Q: What surface does the binder cover on this target, a YdhR family protein from Bradyrhizobium?

A: A mostly helical patch, where aromatic and aliphatic side chains lie among charged and polar ones. The structures and binding effects discussed here are all computed, not measured.

Q: Here is the target sequence: MITAVVRYKLPPQIDYAACREHFHKIAPDFREVTGLISKHFIWSENGWAGGVYQWERIEDAKAFYTGPWLEGIIQRYGMKPQIDFYEVFAVTDNTRGKIELFKETVASKWL

And the starting binder, a nanobody: QVQLQESGGGLVQAGGSLRLSCAASGNTFRIYLMGWYRQAPGKEREFVAAIWRSGVTDYADSVKGRFTISRDNAKNTVYLQMNSLKPEDTAVYYCASNNNKYWGQGTQVTVSS

Here is the predicted structure of the unmutated complex.
Amino acid sequence: MITAVVRYKLPPQIDYAACREHFHKIAPDFREVTGLISKHFIWSENGWAGGVYQWERIEDAKAFYTGPWLEGIIQRYGMKPQIDFYEVFAVTDNTRGKIELFKETVASKWL
Amino acid sequence: QVQLQESGGGLVQAGGSLRLSCAASGNTFRIYLMGWYRQAPGKEREFVAAIWRSGVTDYADSVKGRFTISRDNAKNTVYLQMNSLKPEDTAVYYCASNNNKYWGQGTQVTVSS
């Protein structure tokens, strides 16, 4: 399991309401994204927005972030997104009453 | 598992219009995003436009206001309406799906001055 943290700065013409409206509109499409476990669409008072993604595999994440999503982000926000990848060692899910423990991944460079 | 077929390319005079189509077949029910790219001779392939299943669109700055991407979900077909065409729009136009895993063969667009 991989966590990806994606951030970009909102340009002045995209305020809080416009950001929320866009995220509400596009969020249902992420149900069909291959290898995506979950995504939180996030906004901060400091004018940054983005998403926190849980991926099954790094390959699915890389394919998504190097595809047309990336071009759309650059065009919409006028910058390359900041993307950081994290290997997940454990998940505590109190909503489902579930603990998952992950073993060390076979050495692949981060990648 | 997914096949993409472009059509609608051709020769057109500057200021003219063309409409490209991309028909998807195979396992199309998982297509959440479709897009158009183009490649001119001696240049790298560049992004043109994309459309999400929700209808949200993104455009390259070079085509904003002139090109319109649209989608017919019932037909699994994406369209690129190209208006006010310029000679610099001359390229092979490629359709791609999702994370650029699936690509069409391309369709030639030639804009004469």
């Amino acid at each position: 399991m991989i966590t990806a943290v994606v951030r970009y700065k909102l340009p002045p013409q995209i305020d809080y309401a416009a950001c929320r409206e866009h995220f509400h509109k596009i969020a249902p499409d992420f149900r069909e994204v291959t290898g995506l476990i979950s995504k939180h669409f996030i906004w901060s008072e400091n004018g940054w927005a983005g998403g926190v993604y849980q991926w099954e595999r790094i390959e699915d994440a890389k394919a998504f972030y190097t595809g047309p999503w990336l071009e759309g982000i650059i065009q919409r926000y006028g910058m390359k997104p900041q993307i950081d990848f994290y290997e997940v060692f454990a998940v505590t899910d109190n909503t489902r009453g579930k603990i998952e423990l992950f073993k060390e991944t076979v050495a692949s460079k981060w990648l | 598992q997914v096949q993409l077929q472009e059509s609608g390319g051709g020769l057109v005079q500057a200021g003219g219009s063309l409409r490209l189509s991309c028909a998807a077949s195979g396992n199309t029910f998982r297509i959440y995003l479709m897009g158009w790219y183009r490649q001119a001779p001696g240049k790298e392939r560049e992004f043109v436009a994309a459309i999400w299943r929700s209808g949200v669109t993104d455009y390259a700055d070079s085509v904003k206001g002139r090109f319109t991407i649209s989608r017919d979900n019932a037909k699994n077909t994406v369209y690129l309406q190209m208006n006010s065409l310029k000679p610099e729009d001359t390229a092979v136009y490629y359709c791609a799906s999702n994370n650029n895993k699936y690509w069409g063969q391309g369709t030639q667009v030639t804009v004469s001055s």

Numbering runs sequentially along each chain, without an antibody scheme. Each step mutates the incumbent, the best binder so far. Consider L33->I in CDR1. Does it raise, lower, or preserve binding?

A: It raises predicted binding and becomes the incumbent. Both side chains pack on target P68, and the binder's D61 loses a backbone hydrogen bond to target Q75, so the contacts don't explain the gain. Isoleucine's branching near the backbone may suit this position.

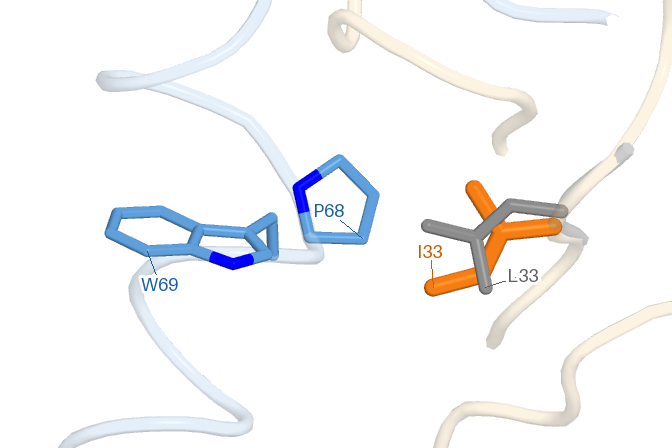
L33->I near target P68 and W69, with the old side chain gray, the new one orange and target residues blue. Throughout, dashed lines are the polar contacts of just the one model drawn; the description keeps to bonds found in a majority of the models.

Q: Would W52->V in CDR2 strengthen the grip?

A: No, the predicted grip is far weaker. Tryptophan lies against target D29, F30, F64 and W69, while valine gives no reliable binding arrangement. It is probably too small to cover that largely aromatic patch.

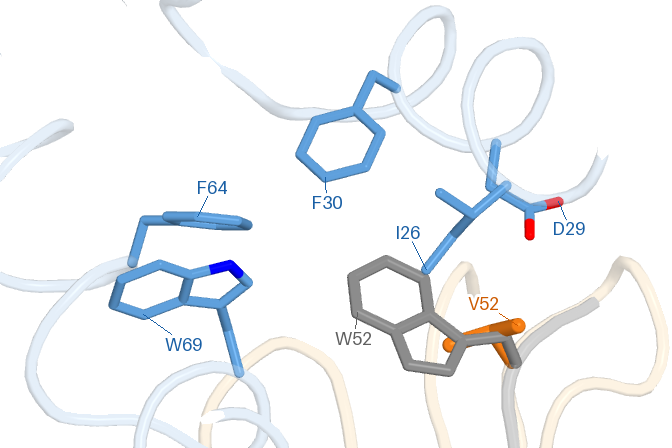
W52->V laid onto the incumbent's pose, with target I26, D29, F30, F64 and W69.

Q: What does W52->L do to the strength of the complex?

A: It greatly weakens the modelled complex, again leaving placement uncertain. Leucine is longer than valine and still hydrophobic, which suggests the patch needs a broad, flat ring.

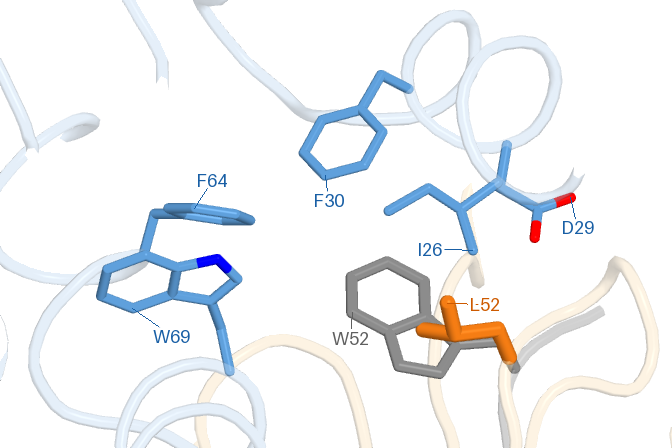
W52->L with target I26, D29, F30, F64 and W69.

Q: Consider R30->Y in CDR1. Does binding rise, fall, or hold?

A: It is predicted to fall. Arginine rests against target E32, which tyrosine only grazes. The binder's N99 gains contacts with target A63, F64 and G67, but these apparently don't make up for removing a positive charge beside a glutamate.

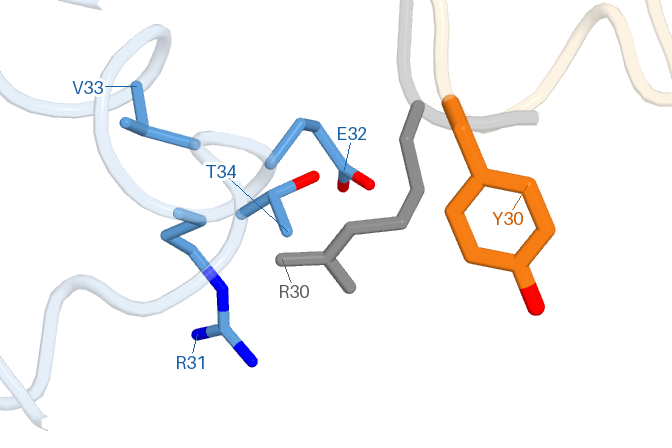
R30->Y with target R31, E32, V33 and T34.

Q: Would Y32->R, in the same loop, tighten the hold?

A: No, the computed hold is much looser. Tyrosine packs on target E32, V33 and F64, whereas the arginine variant cannot be placed with confidence. A positive charge may sit poorly beside the two hydrophobic residues.

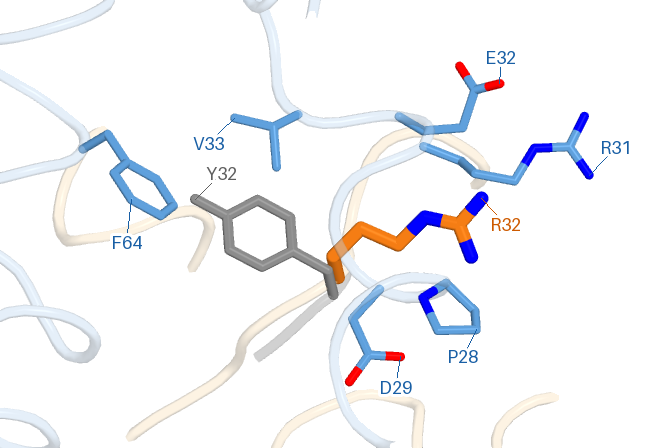
Y32->R with target P28, D29, R31, E32, V33 and F64.

Q: What does R53->P in CDR2 do to the complex?

A: It strengthens it in the prediction, and the mutation is kept. In the incumbent, arginine only brushes target D29 and E32; proline packs on D29. The binder's Y32 gives up its three contacts, while its I31 reaches target E32, its I33 reaches target W69, and its framework Y37 hydrogen-bonds to the backbone of target G67. Proline restricts backbone motion and may steady the loop in a better position.

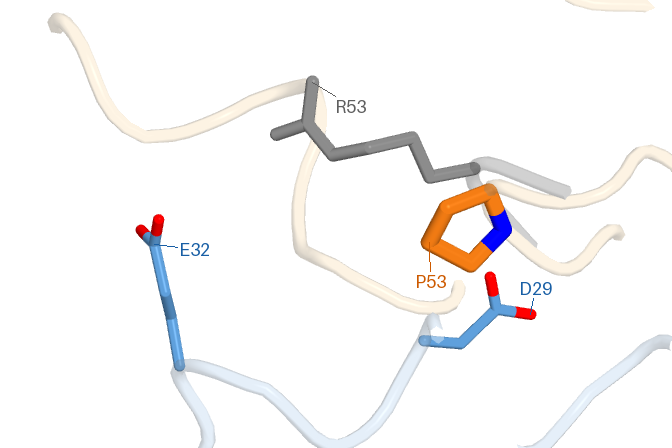
R53->P with target D29 and E32.

Q: Consider P53->L. Does it raise, lower, or preserve binding?

A: It sharply lowers expected binding. Leucine scarcely meets target D29, and the new contacts of binder I31, I33 and Y37 disappear as Y32 returns to target E32 and V33. Hydrophobicity alone doesn't seem to replace proline.

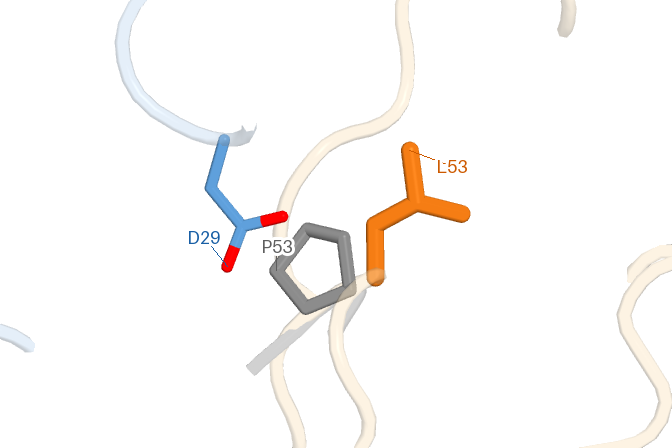
P53->L with target D29.

Q: Would S54->D and D58->H in CDR2, with A96->S in CDR3, improve the grip?

A: No, the predicted grip is far worse, with no dependable pose. In the incumbent, S54 hydrogen-bonds to target D29, D58 forms a salt bridge with target R76, and A96 grazes target P68. Putting an acid beside D29 and removing one beside R76 are both plausible costs, but this step can't separate them.

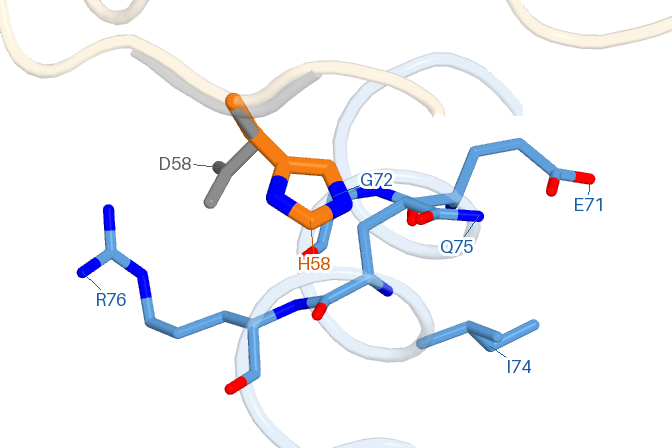
D58->H laid onto the incumbent's pose, with target E71, G72, I74, Q75 and R76.

Q: What does N98->F in CDR3 do to the strength of the complex?

A: It weakens the modelled complex severely. Asparagine packs on target W69, and with phenylalanine no convincing arrangement emerges. The site may need something smaller or more polar, despite its aromatic neighbor.

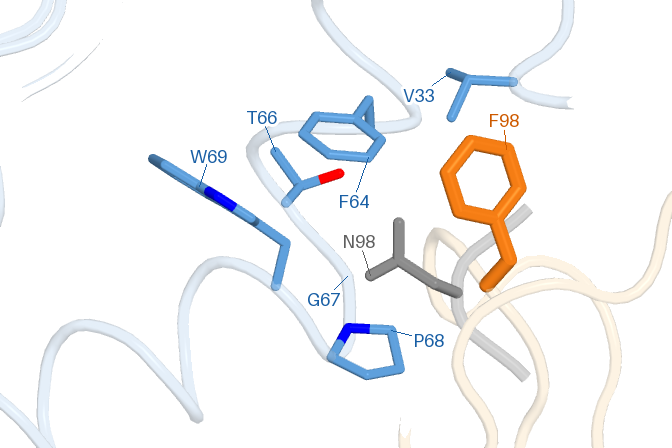
N98->F with target V33, F64, T66, G67, P68 and W69.

Q: Consider S54->T. Is binding raised, lowered, or preserved?

A: Lowered, by prediction. Serine packs on target K25 and hydrogen-bonds to target D29 through both backbone and side chain. Threonine packs on D29 but loses the backbone bond and the K25 contact, and binder V56 leaves target H22. The extra methyl group probably crowds a close fit.

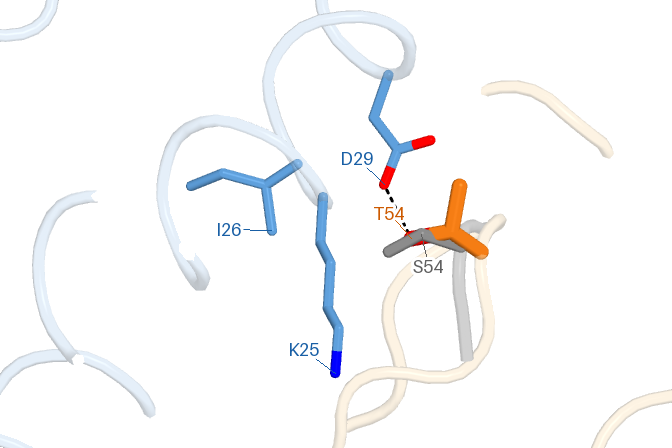
S54->T with target K25, I26 and D29.

Q: Would P53->G strengthen the grip?

A: No, it is expected to weaken it greatly. Glycine loses most of the contact with target D29. Binder A50 also leaves target P68, and binder T57 loses its backbone hydrogen bond to target R76. A more flexible loop could explain those wider losses.

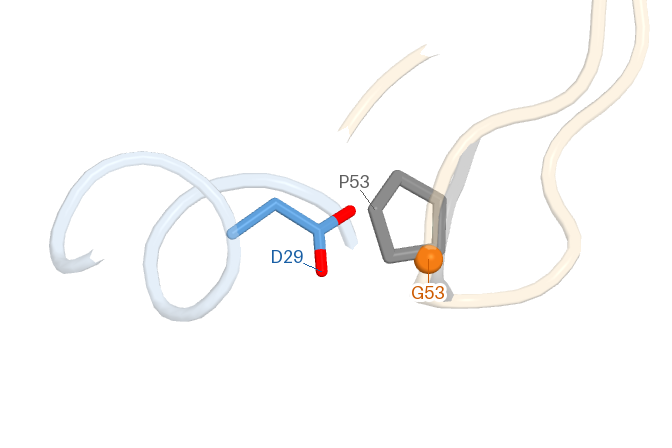
P53->G with target D29.

Q: What does reverting with I33->L do to the complex?

A: It leaves the computed complex far weaker. Leucine keeps target P68 but loses target W69. Among other shifts, binder Y37 loses its bond to target G67, and binder W52 trades target I26 for F64. The side chain's shape seems to affect how its neighbors sit.

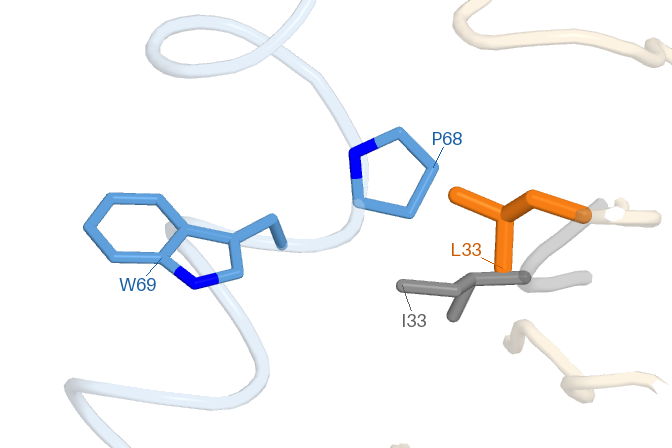
I33->L with target P68 and W69.

Q: Consider N98->L. Does binding rise, fall, or hold?

A: Predicted binding falls steeply. Asparagine's packing on target W69 gives way to an uncertain pose. Leucine is similar in size, so losing the polar amide looks a likelier cause than bulk alone.

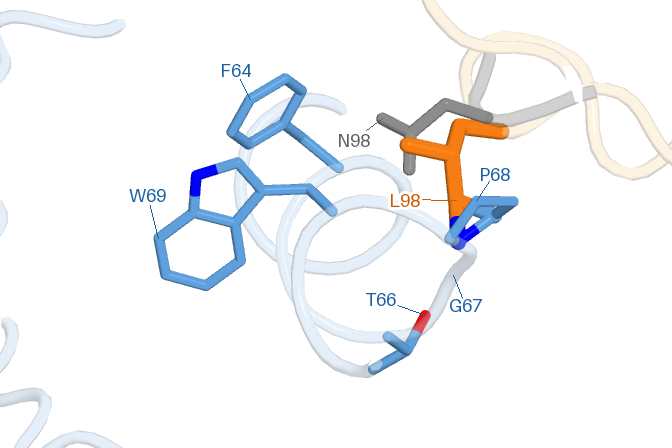
N98->L with target F64, T66, G67, P68 and W69.

Q: Would A50->S and Y59->T in CDR2, with K101->G in CDR3, strengthen the grip?

A: Yes, the modelled grip is stronger, and all three are carried forward. S50 packs on target P68 as alanine does. Y59 only skims target Q75, whereas T59 makes a backbone hydrogen bond to it, and binder D58 and D61 also engage Q75. Position 101 has no steady contact either way, and binder V56 leaves target H22. The added contacts at Q75 may explain the gain, but no single mutation can be credited.

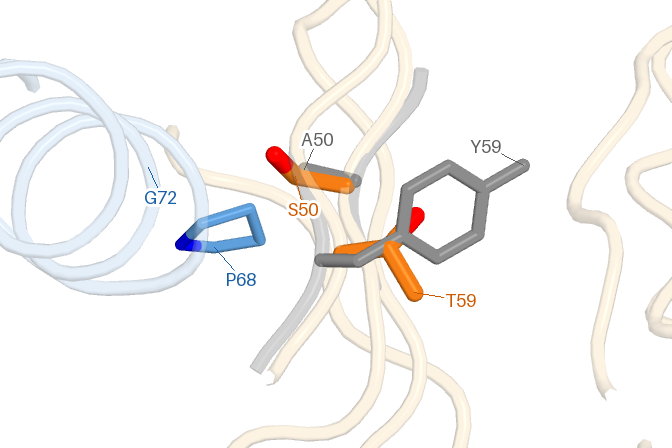
A50->S and Y59->T with target P68 and G72.

Q: What do Y32->Q, W52->Y and A96->S together do to the complex?

A: Nothing notable in the prediction, so the incumbent stays. Position 32 loses a faint contact with target T34, and position 96 still grazes target P68. Y52 keeps target I26, D29 and F30 but not W69. Binder I33 and N98 gain contacts while Y37 and S50 lose theirs. In this combination, another aromatic ring appears adequate at 52.

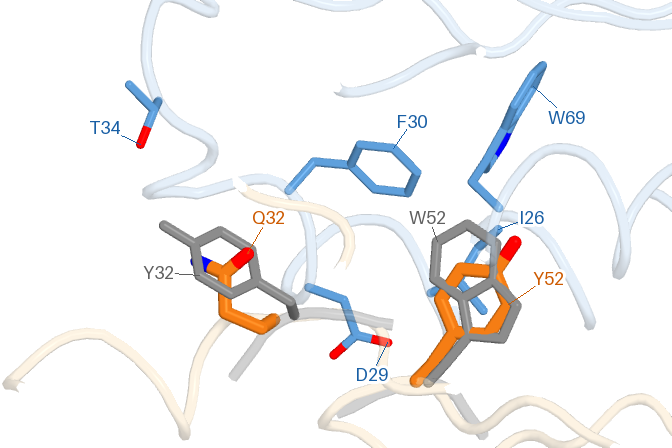
W52->Y and Y32->Q with target I26, D29, F30, T34 and W69.

Q: Consider P53->Y. Does it raise, lower, or preserve binding?

A: It lowers predicted binding by a wide margin. Tyrosine hardly reaches target D29. Binder Y32 regains its old contacts, but I33 loses target W69, Y37 loses target G67, and S50 loses target P68. Arginine, leucine, glycine and tyrosine all trail proline, which points to its backbone constraint.

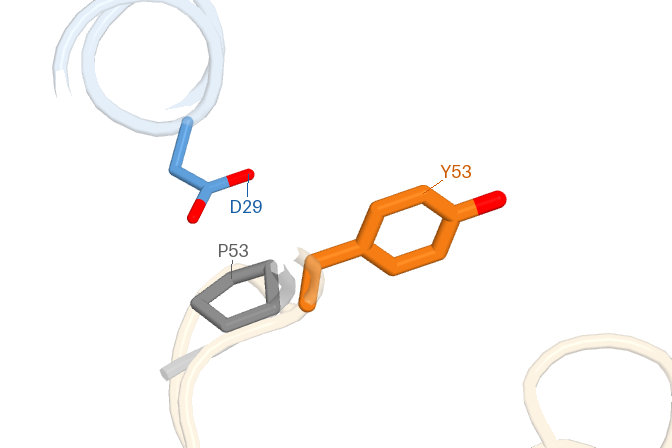
P53->Y with target D29.

Q: Would A96->S alone improve the grip?

A: No, computed binding stays roughly where it is, and the mutation isn't kept. Both residues just brush target P68. This suggests that S54->D, D58->H or both caused the earlier triple mutant's decline, though the background differs.

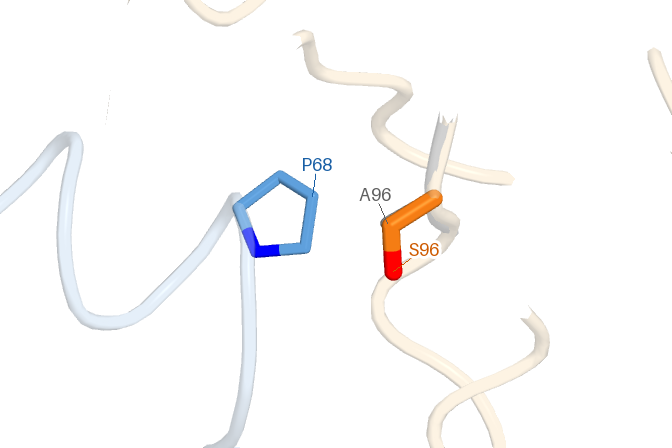
A96->S with target P68.

Q: What does I33->R do to the strength of the complex?

A: It is expected to weaken it drastically. Isoleucine packs on target P68 and W69, while arginine yields no trustworthy pose. A long, charged side chain is probably a poor match for those rings.

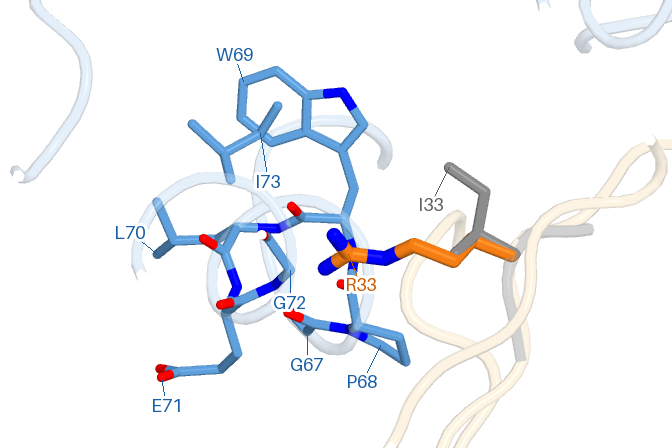
I33->R laid onto the incumbent's pose, with target G67, P68, W69, L70, E71, G72 and I73.

Q: Consider I33->L on the present incumbent. Does binding rise, fall, or hold?

A: It again falls steeply in the prediction. This time leucine keeps both target P68 and W69, while binder S50 loses P68 and binder Y32 gains target V33. Losing W69 therefore can't be the general explanation. Isoleucine's advantage may lie in shape, which these contacts don't capture.

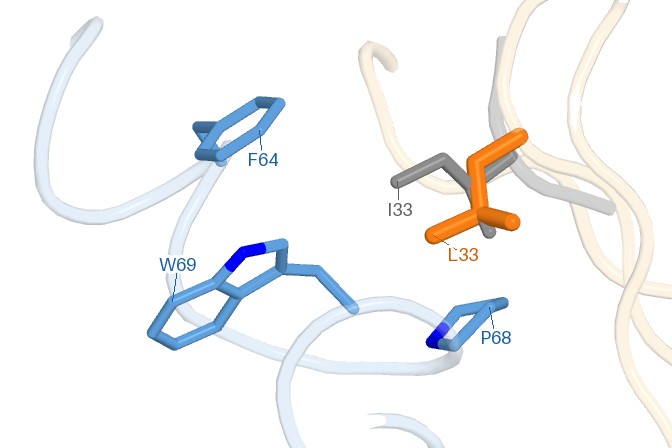
I33->L with target F64, P68 and W69.

Q: Which design comes out best overall?

A: The one carrying L33->I, A50->S, R53->P, Y59->T and K101->G. It has a confidently modelled interface and is predicted to bind far better than the start.

Its sequence is: QVQLQESGGGLVQAGGSLRLSCAASGNTFRIYIMGWYRQAPGKEREFVASIWPSGVTDTADSVKGRFTISRDNAKNTVYLQMNSLKPEDTAVYYCASNNNGYWGQGTQVTVSS

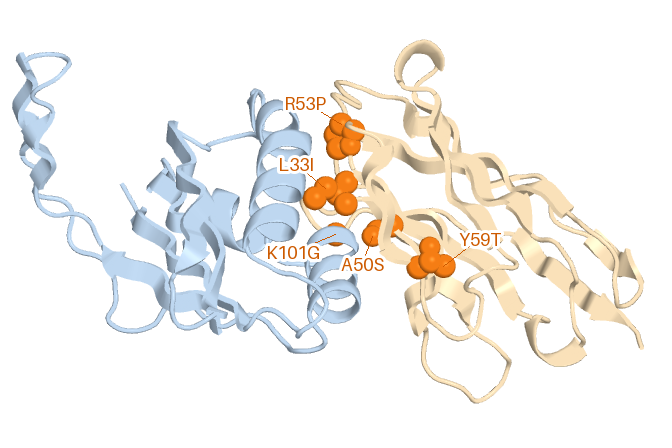
The final complex, with the target pale blue, the binder pale orange and side chains that differ from the start as orange spheres.

Q: What does this target want from a binder?

A: The predictions favor an aromatic ring at binder position 52, against target I26, D29, F30 and, with tryptophan, W69. Beside it they favor proline at 53 and serine at 54, packing on and hydrogen-bonding to target D29. Position 33 does best with isoleucine on target P68 and W69, and 98 with asparagine, which packs on W69 and bonds to the backbone of target F64.

Around that core, binder R30 and D58 form salt bridges with target E32 and R76. Binder Y37 bonds to target G67, and binder T59 and D61 bond to target Q75. Of these, only position 30 is tested alone.

The predictions disfavor valine or leucine at 52, replacing proline at 53, threonine at 54, leucine at 33, arginine at 32 or 33, tyrosine at 30, and hydrophobic side chains at 98. Even a close chemical relative can cost much of the predicted binding here.